# Mutating an antibody Fv against a bacterial cold shock domain

## The starting design

The starting design was an antibody Fv directed at a bacterial cold shock domain-containing protein. All structures and binding outcomes described here were computed, not measured.

Target sequence: MATGTIKKLVGDRGFGFIQTEDGSDIFFHRSQVEGDAFDTLREGQTVSYEKGTDPRRGKPQAEKVSPA

Starting Fv: VH: QVQLQQSGPELVKPGASVKMSCKASGYTFTRFNIGWVKQRTGQGLEWIGEILLKSDKTYYNEKFKDKATLTADKSSNTAYMQLSSLTSEDSAVYFCARSNIRLDYALDYWGQGTTVTVSS VL: DIELTQSPASLSASVGETVTITCRASGNIGDFLAWYQQKQGKSPQLLVYKASNLADGVPSRFSGSGSGTQYSLKINSLQPEDFGSYYCQHGDYEALSTFGGGTKLEIK

Numbering is sequential along each chain. H: and L: mark the heavy and light chains, and unprefixed residues belong to the target.

The heavy chain gathered around the loop residues Asp12 and Arg13, with CDR-H3 also reaching His29 and Asp39. The light chain met the loop from Pro55 to Arg57 and laid L:Tyr93 across the strand residues Phe15, Phe27 and His29. Each round was compared with the reference, the best design up to that point.

## Round 1: H:p.Tyr59Trp

Introduced into this binder, H:p.Tyr59Trp was a predicted setback for binding. In CDR-H2, the tyrosine had hydrogen-bonded to Arg13, whereas tryptophan only grazed it. Losing the hydroxyl probably cost more than the larger ring could repay.

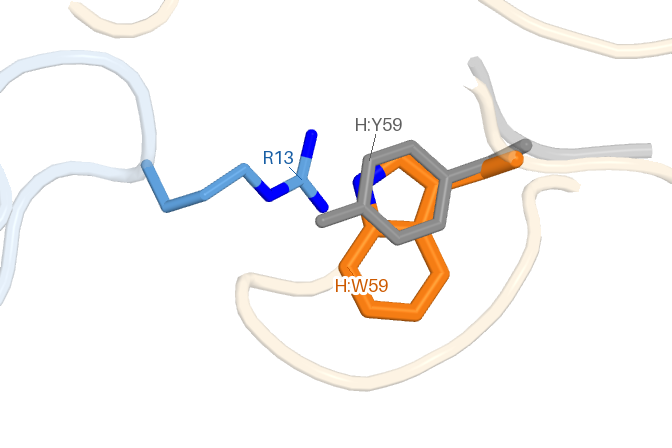
H:p.Tyr59Trp beside Arg13, with the old side chain gray, the new one orange and target residues blue. In every panel, a dashed line is a polar contact in that particular model; the text follows the consensus of the predictions, so the two can differ.

## Round 2: L:p.Gly30Ile

The modelled interaction between the target and the L:p.Gly30Ile variant suffered. This CDR-L1 glycine had lightly brushed Arg56, and the variant could not be placed reliably. The loop may have needed glycine's small size or backbone freedom.

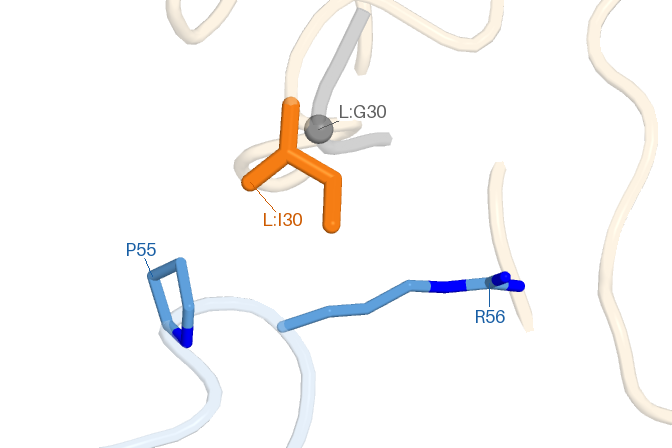
L:p.Gly30Ile with Pro55 and Arg56.

## Round 3: L:p.Gly30Tyr

Compared with the reference, the binder carrying L:p.Gly30Tyr showed a large loss of predicted affinity. Again no dependable pose emerged. Together with the isoleucine result, this suggested little tolerance for bulk beside Arg56.

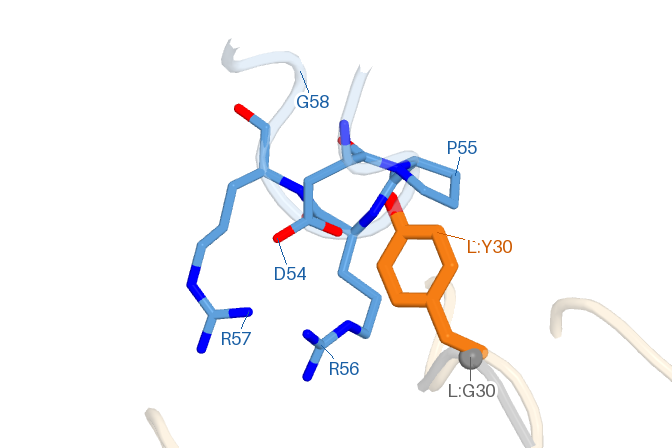
L:p.Gly30Tyr laid onto the earlier design's pose, with the target segment from Asp54 to Gly58.

## Round 4: L:p.Asp92Arg

When L:p.Asp92Arg was introduced, the prediction was much looser binding. The CDR-L3 aspartate had formed salt bridges with Arg56 and Arg57. The variant's placement was uncertain, but a positive charge would be expected to repel these former partners.

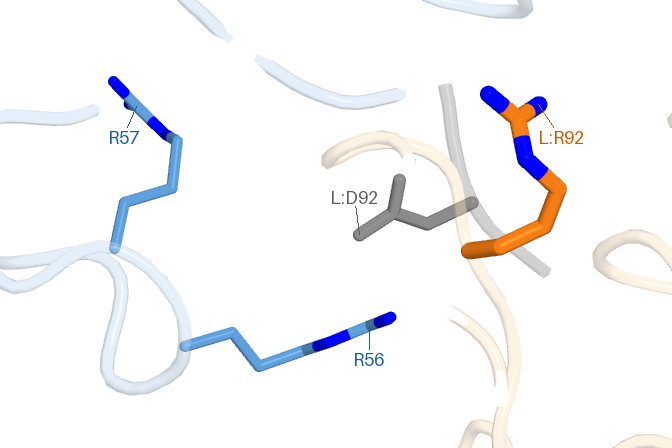
L:p.Asp92Arg with Arg56 and Arg57.

## Round 5: H:p.Arg102Leu

H:p.Arg102Leu was a major setback for computed binding. The CDR-H3 arginine had paired with Asp39 while lying near the similarly charged Arg30. The leucine variant found no trustworthy pose, hinting that the salt bridge outweighed any repulsion.

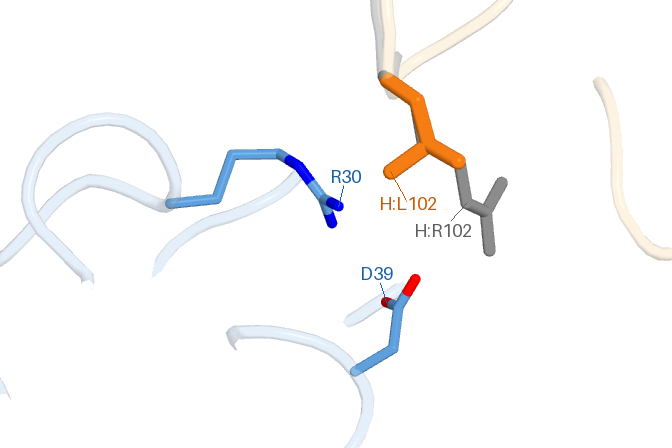
H:p.Arg102Leu laid onto the earlier design's pose, with Arg30 and Asp39.

## Round 6: H:p.Leu52Gln

The predicted interaction weakened with H:p.Leu52Gln. Leucine in CDR-H2 had rested against both Asp12 and Arg13, but glutamine retained only Arg13. Losing touch with Asp12 was a plausible cause.

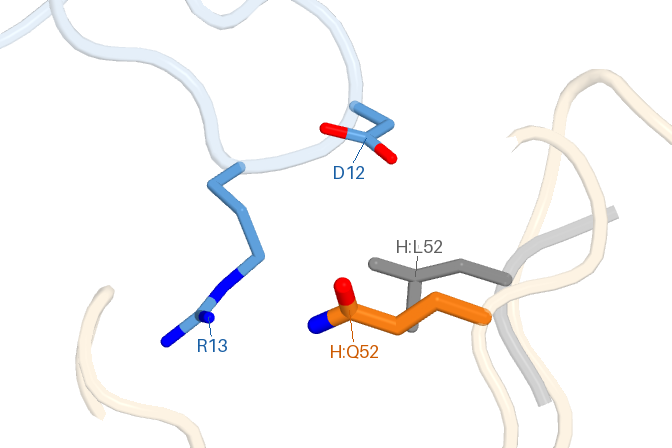
H:p.Leu52Gln with Asp12 and Arg13.

## Round 7: H:p.Asp104Phe

The binder carrying H:p.Asp104Phe showed a gain in predicted affinity. The CDR-H3 aspartate had scarcely reached His29, whereas phenylalanine packed against His29 and Ser31, probably covering surface that the short, charged side chain left unused.

Elsewhere, L:Asn28 gained a hydrogen bond to the Pro55 backbone, while H:Ile101 left Asp12 and L:Tyr93 lost its hydrogen bond to Arg57. This variant became the reference.

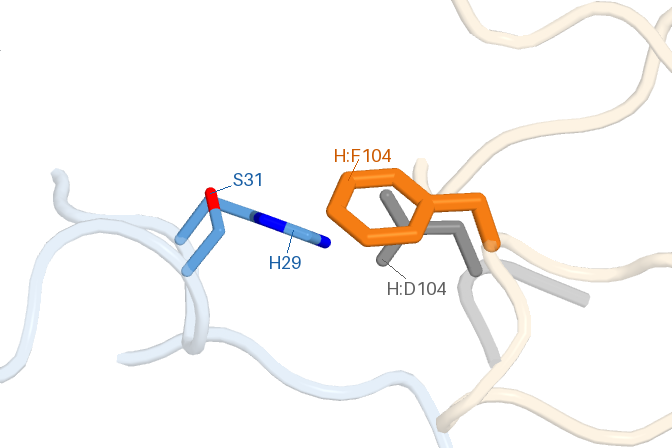
H:p.Asp104Phe with His29 and Ser31.

## Round 8: L:p.Phe32Leu

With L:p.Phe32Leu, binding was predicted to loosen. The CDR-L1 ring had leaned on His29, but leucine held no stable target contact, perhaps for lack of reach. The heavy chain also shifted: H:Lys54 and H:Ile101 gained packing on Asp12, while H:Asn33 and H:Leu52 lost their hold there.

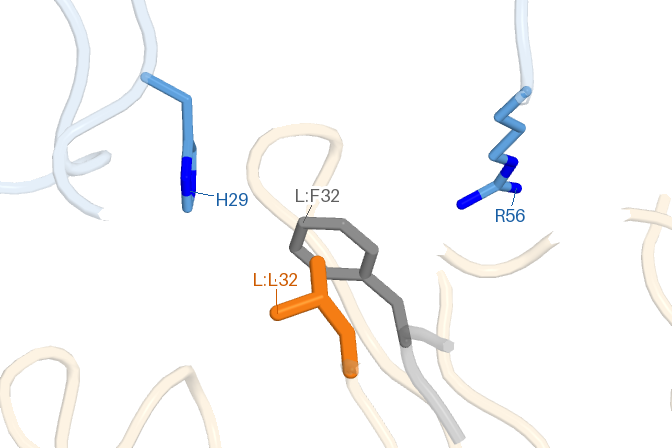
L:p.Phe32Leu with His29 and Arg56.

## Round 9: H:p.Leu52His

H:p.Leu52His was an essentially neutral change for predicted binding, and was not carried forward. Histidine kept the packing against Arg13 and exchanged packing on Asp12 for a hydrogen bond. Set beside glutamine, this suggested that engaging both residues mattered more than being hydrophobic.

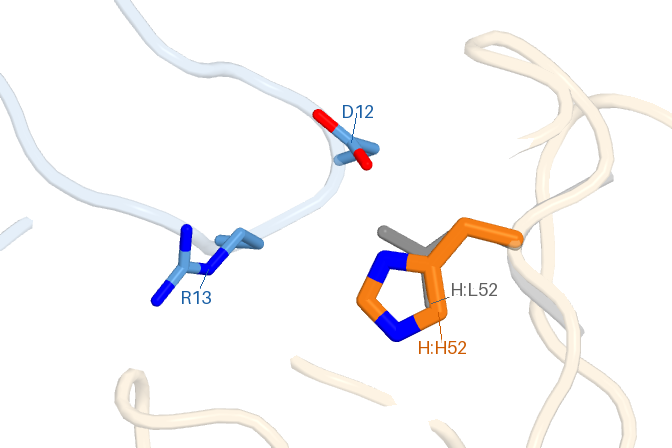
H:p.Leu52His with Asp12 and Arg13.

## Round 10: L:p.Ala95Pro

The modelled interaction benefited from L:p.Ala95Pro. The residue's own contacts did not explain this, since alanine had merely skimmed Arg13 and proline merely skimmed Arg57. Proline restricts the backbone and may have steadied CDR-L3.

L:Asp92 regained its salt bridge with Arg57, H:Tyr59 packed against Arg13, and H:Ile101 returned to Asp12. Losses included the H:Glu50 salt bridge with Arg13 and the packing of H:Phe104 against His29. The variant, which retained H:Phe104, became the reference.

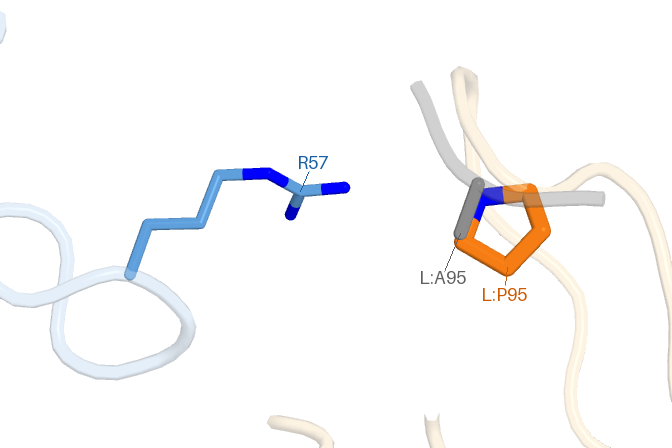
L:p.Ala95Pro with Arg57.

## Round 11: H:p.Asn33Thr

Relative to the new reference, the binder carrying H:p.Asn33Thr lost predicted affinity. The CDR-H1 asparagine had hydrogen-bonded to the Asp12 backbone, which the shorter threonine apparently could not reach. L:Glu94 also lost its links to Arg13 and Arg57.

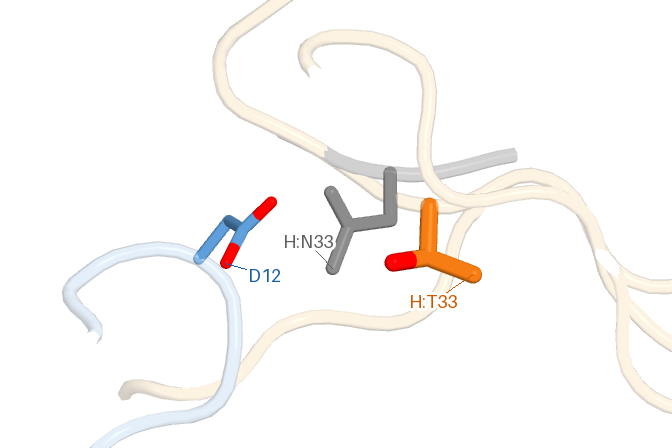
H:p.Asn33Thr with Asp12.

## Round 12: L:p.Asp92Trp

Introducing L:p.Asp92Trp gave much looser computed binding. Tryptophan packed against Arg56 and hydrogen-bonded to Arg13 through the backbone, and L:His90 newly engaged Arg56. These contacts seemingly could not replace the aspartate's salt bridges with Arg56 and Arg57.

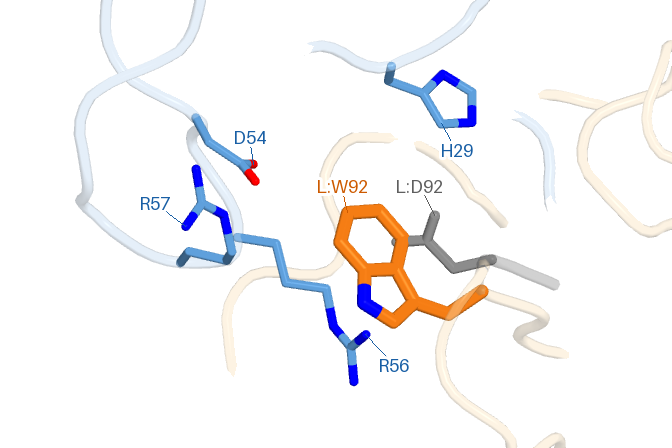
L:p.Asp92Trp with His29, Asp54, Arg56 and Arg57.

## Round 13: L:p.Phe32Leu

Introduced into the reference that now contained L:Pro95, L:p.Phe32Leu was a predicted setback. Phenylalanine had spanned His29 and Arg56, while leucine kept only Arg56. His29 contact was thus lost in both backgrounds, suggesting a need for the broader aromatic ring.

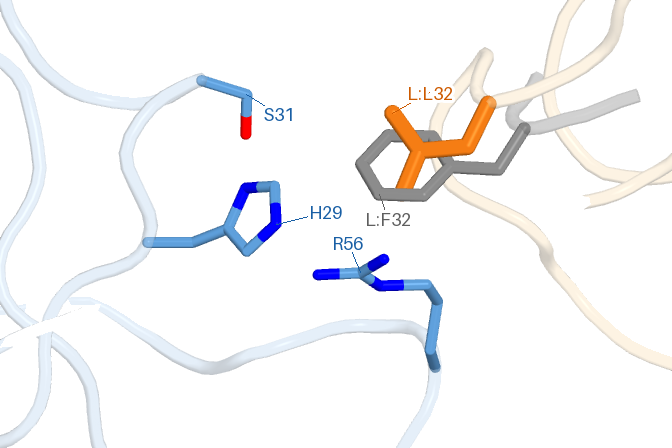
L:p.Phe32Leu with His29, Ser31 and Arg56.

## Round 14: H:p.Arg102Thr

The predicted interaction suffered with H:p.Arg102Thr. Threonine made only glancing contact with Arg30, the Asp39 salt bridge disappeared, and H:Ile101 slipped off Asp12. As with leucine, removing the charge near Arg30 apparently did not make up for abandoning Asp39.

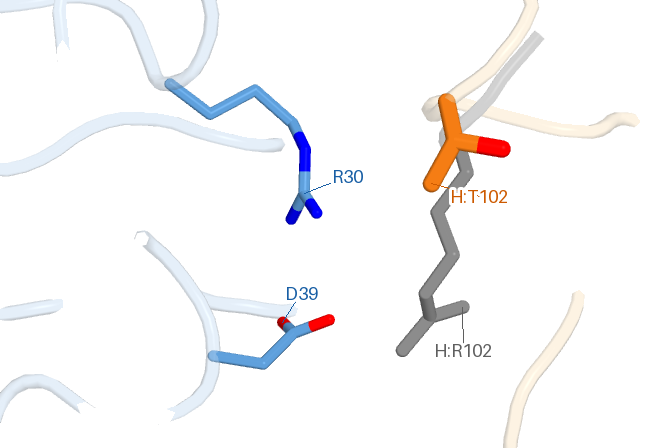
H:p.Arg102Thr with Arg30 and Asp39.

## Round 15: L:p.Asp92Glu

The binder carrying L:p.Asp92Glu showed a large loss of computed affinity. Glutamate preserved the charge and the salt bridge with Arg56, but not that with Arg57, and L:Glu94 lost its backbone hydrogen bond to Arg57. Every replacement at L:Asp92 had fared much worse, suggesting that aspartate's length mattered along with its charge.

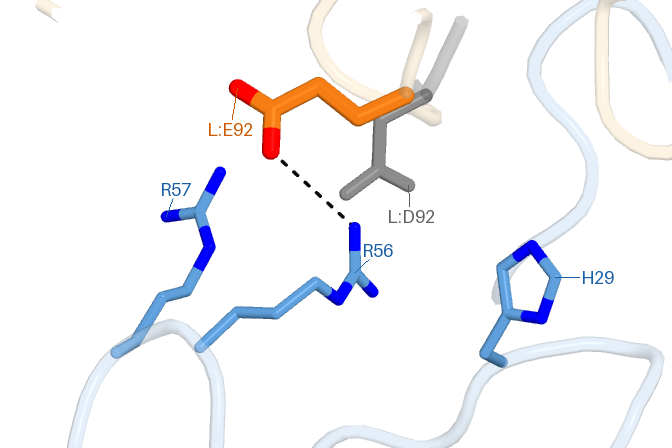
L:p.Asp92Glu with His29, Arg56 and Arg57.

## Round 16: H:p.Phe104Tyr

With H:p.Phe104Tyr, predicted binding held about steady, and the reference was retained. Both rings packed against Ser31, and the hydroxyl added no evident contact. The aromatic ring itself appeared to be the useful feature.

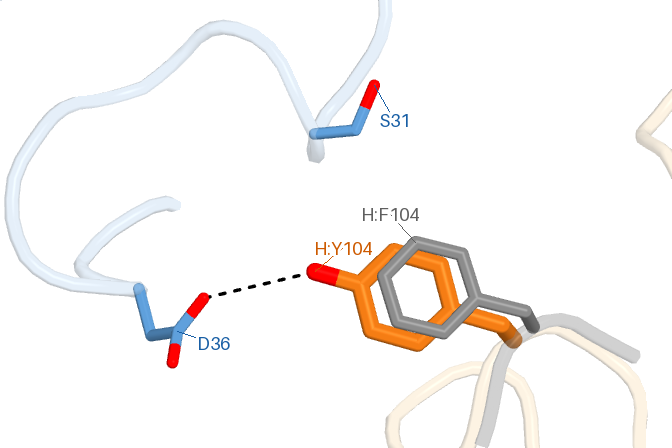
H:p.Phe104Tyr with Ser31 and Asp36.

## The final design

The best design overall carried H:p.Asp104Phe/L:p.Ala95Pro. It was predicted to bind far better than the starting Fv, although confidence in its modelled interface was only moderate.

Final Fv: VH: QVQLQQSGPELVKPGASVKMSCKASGYTFTRFNIGWVKQRTGQGLEWIGEILLKSDKTYYNEKFKDKATLTADKSSNTAYMQLSSLTSEDSAVYFCARSNIRLFYALDYWGQGTTVTVSS VL: DIELTQSPASLSASVGETVTITCRASGNIGDFLAWYQQKQGKSPQLLVYKASNLADGVPSRFSGSGSGTQYSLKINSLQPEDFGSYYCQHGDYEPLSTFGGGTKLEIK

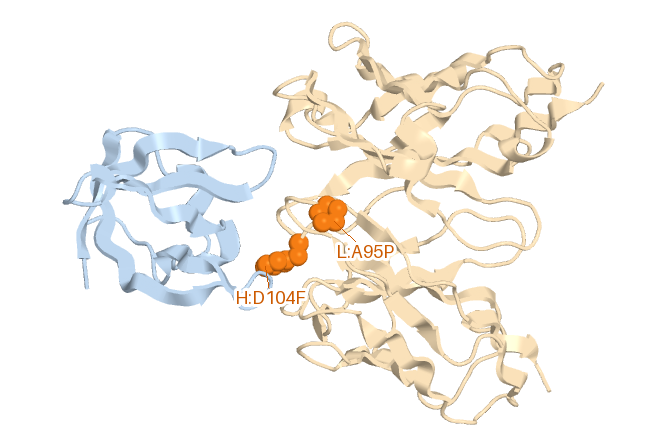
The final complex, with the target pale blue, the binder pale orange and side chains that differ from the start as orange spheres.

## What this target wants from a binder

The predictions favored precisely placed charges: aspartate at L:92 for Arg56 and Arg57, and arginine at H:102 for Asp39. Around Asp12 and Arg13, they favored the hydrogen bonds of H:Asn33 and H:Tyr59, with leucine or histidine at H:52 engaging both target residues.

Aromatic rings suited the region around His29 and Ser31, with phenylalanine at L:32 and phenylalanine or tyrosine at H:104. Proline was preferred to alanine at L:95, possibly for loop shape. H:Ser55, H:Tyr105, L:Tyr93 and L:Glu94 also supported the modelled interface, but were never varied.

The changes to avoid, according to the predictions, were bulk at L:Gly30, uncharged replacements for H:Arg102, and substitutions that gave up contact with Asp12, Arg13 or His29 at the mutated position. Replacing L:Asp92 was especially costly, even with glutamate.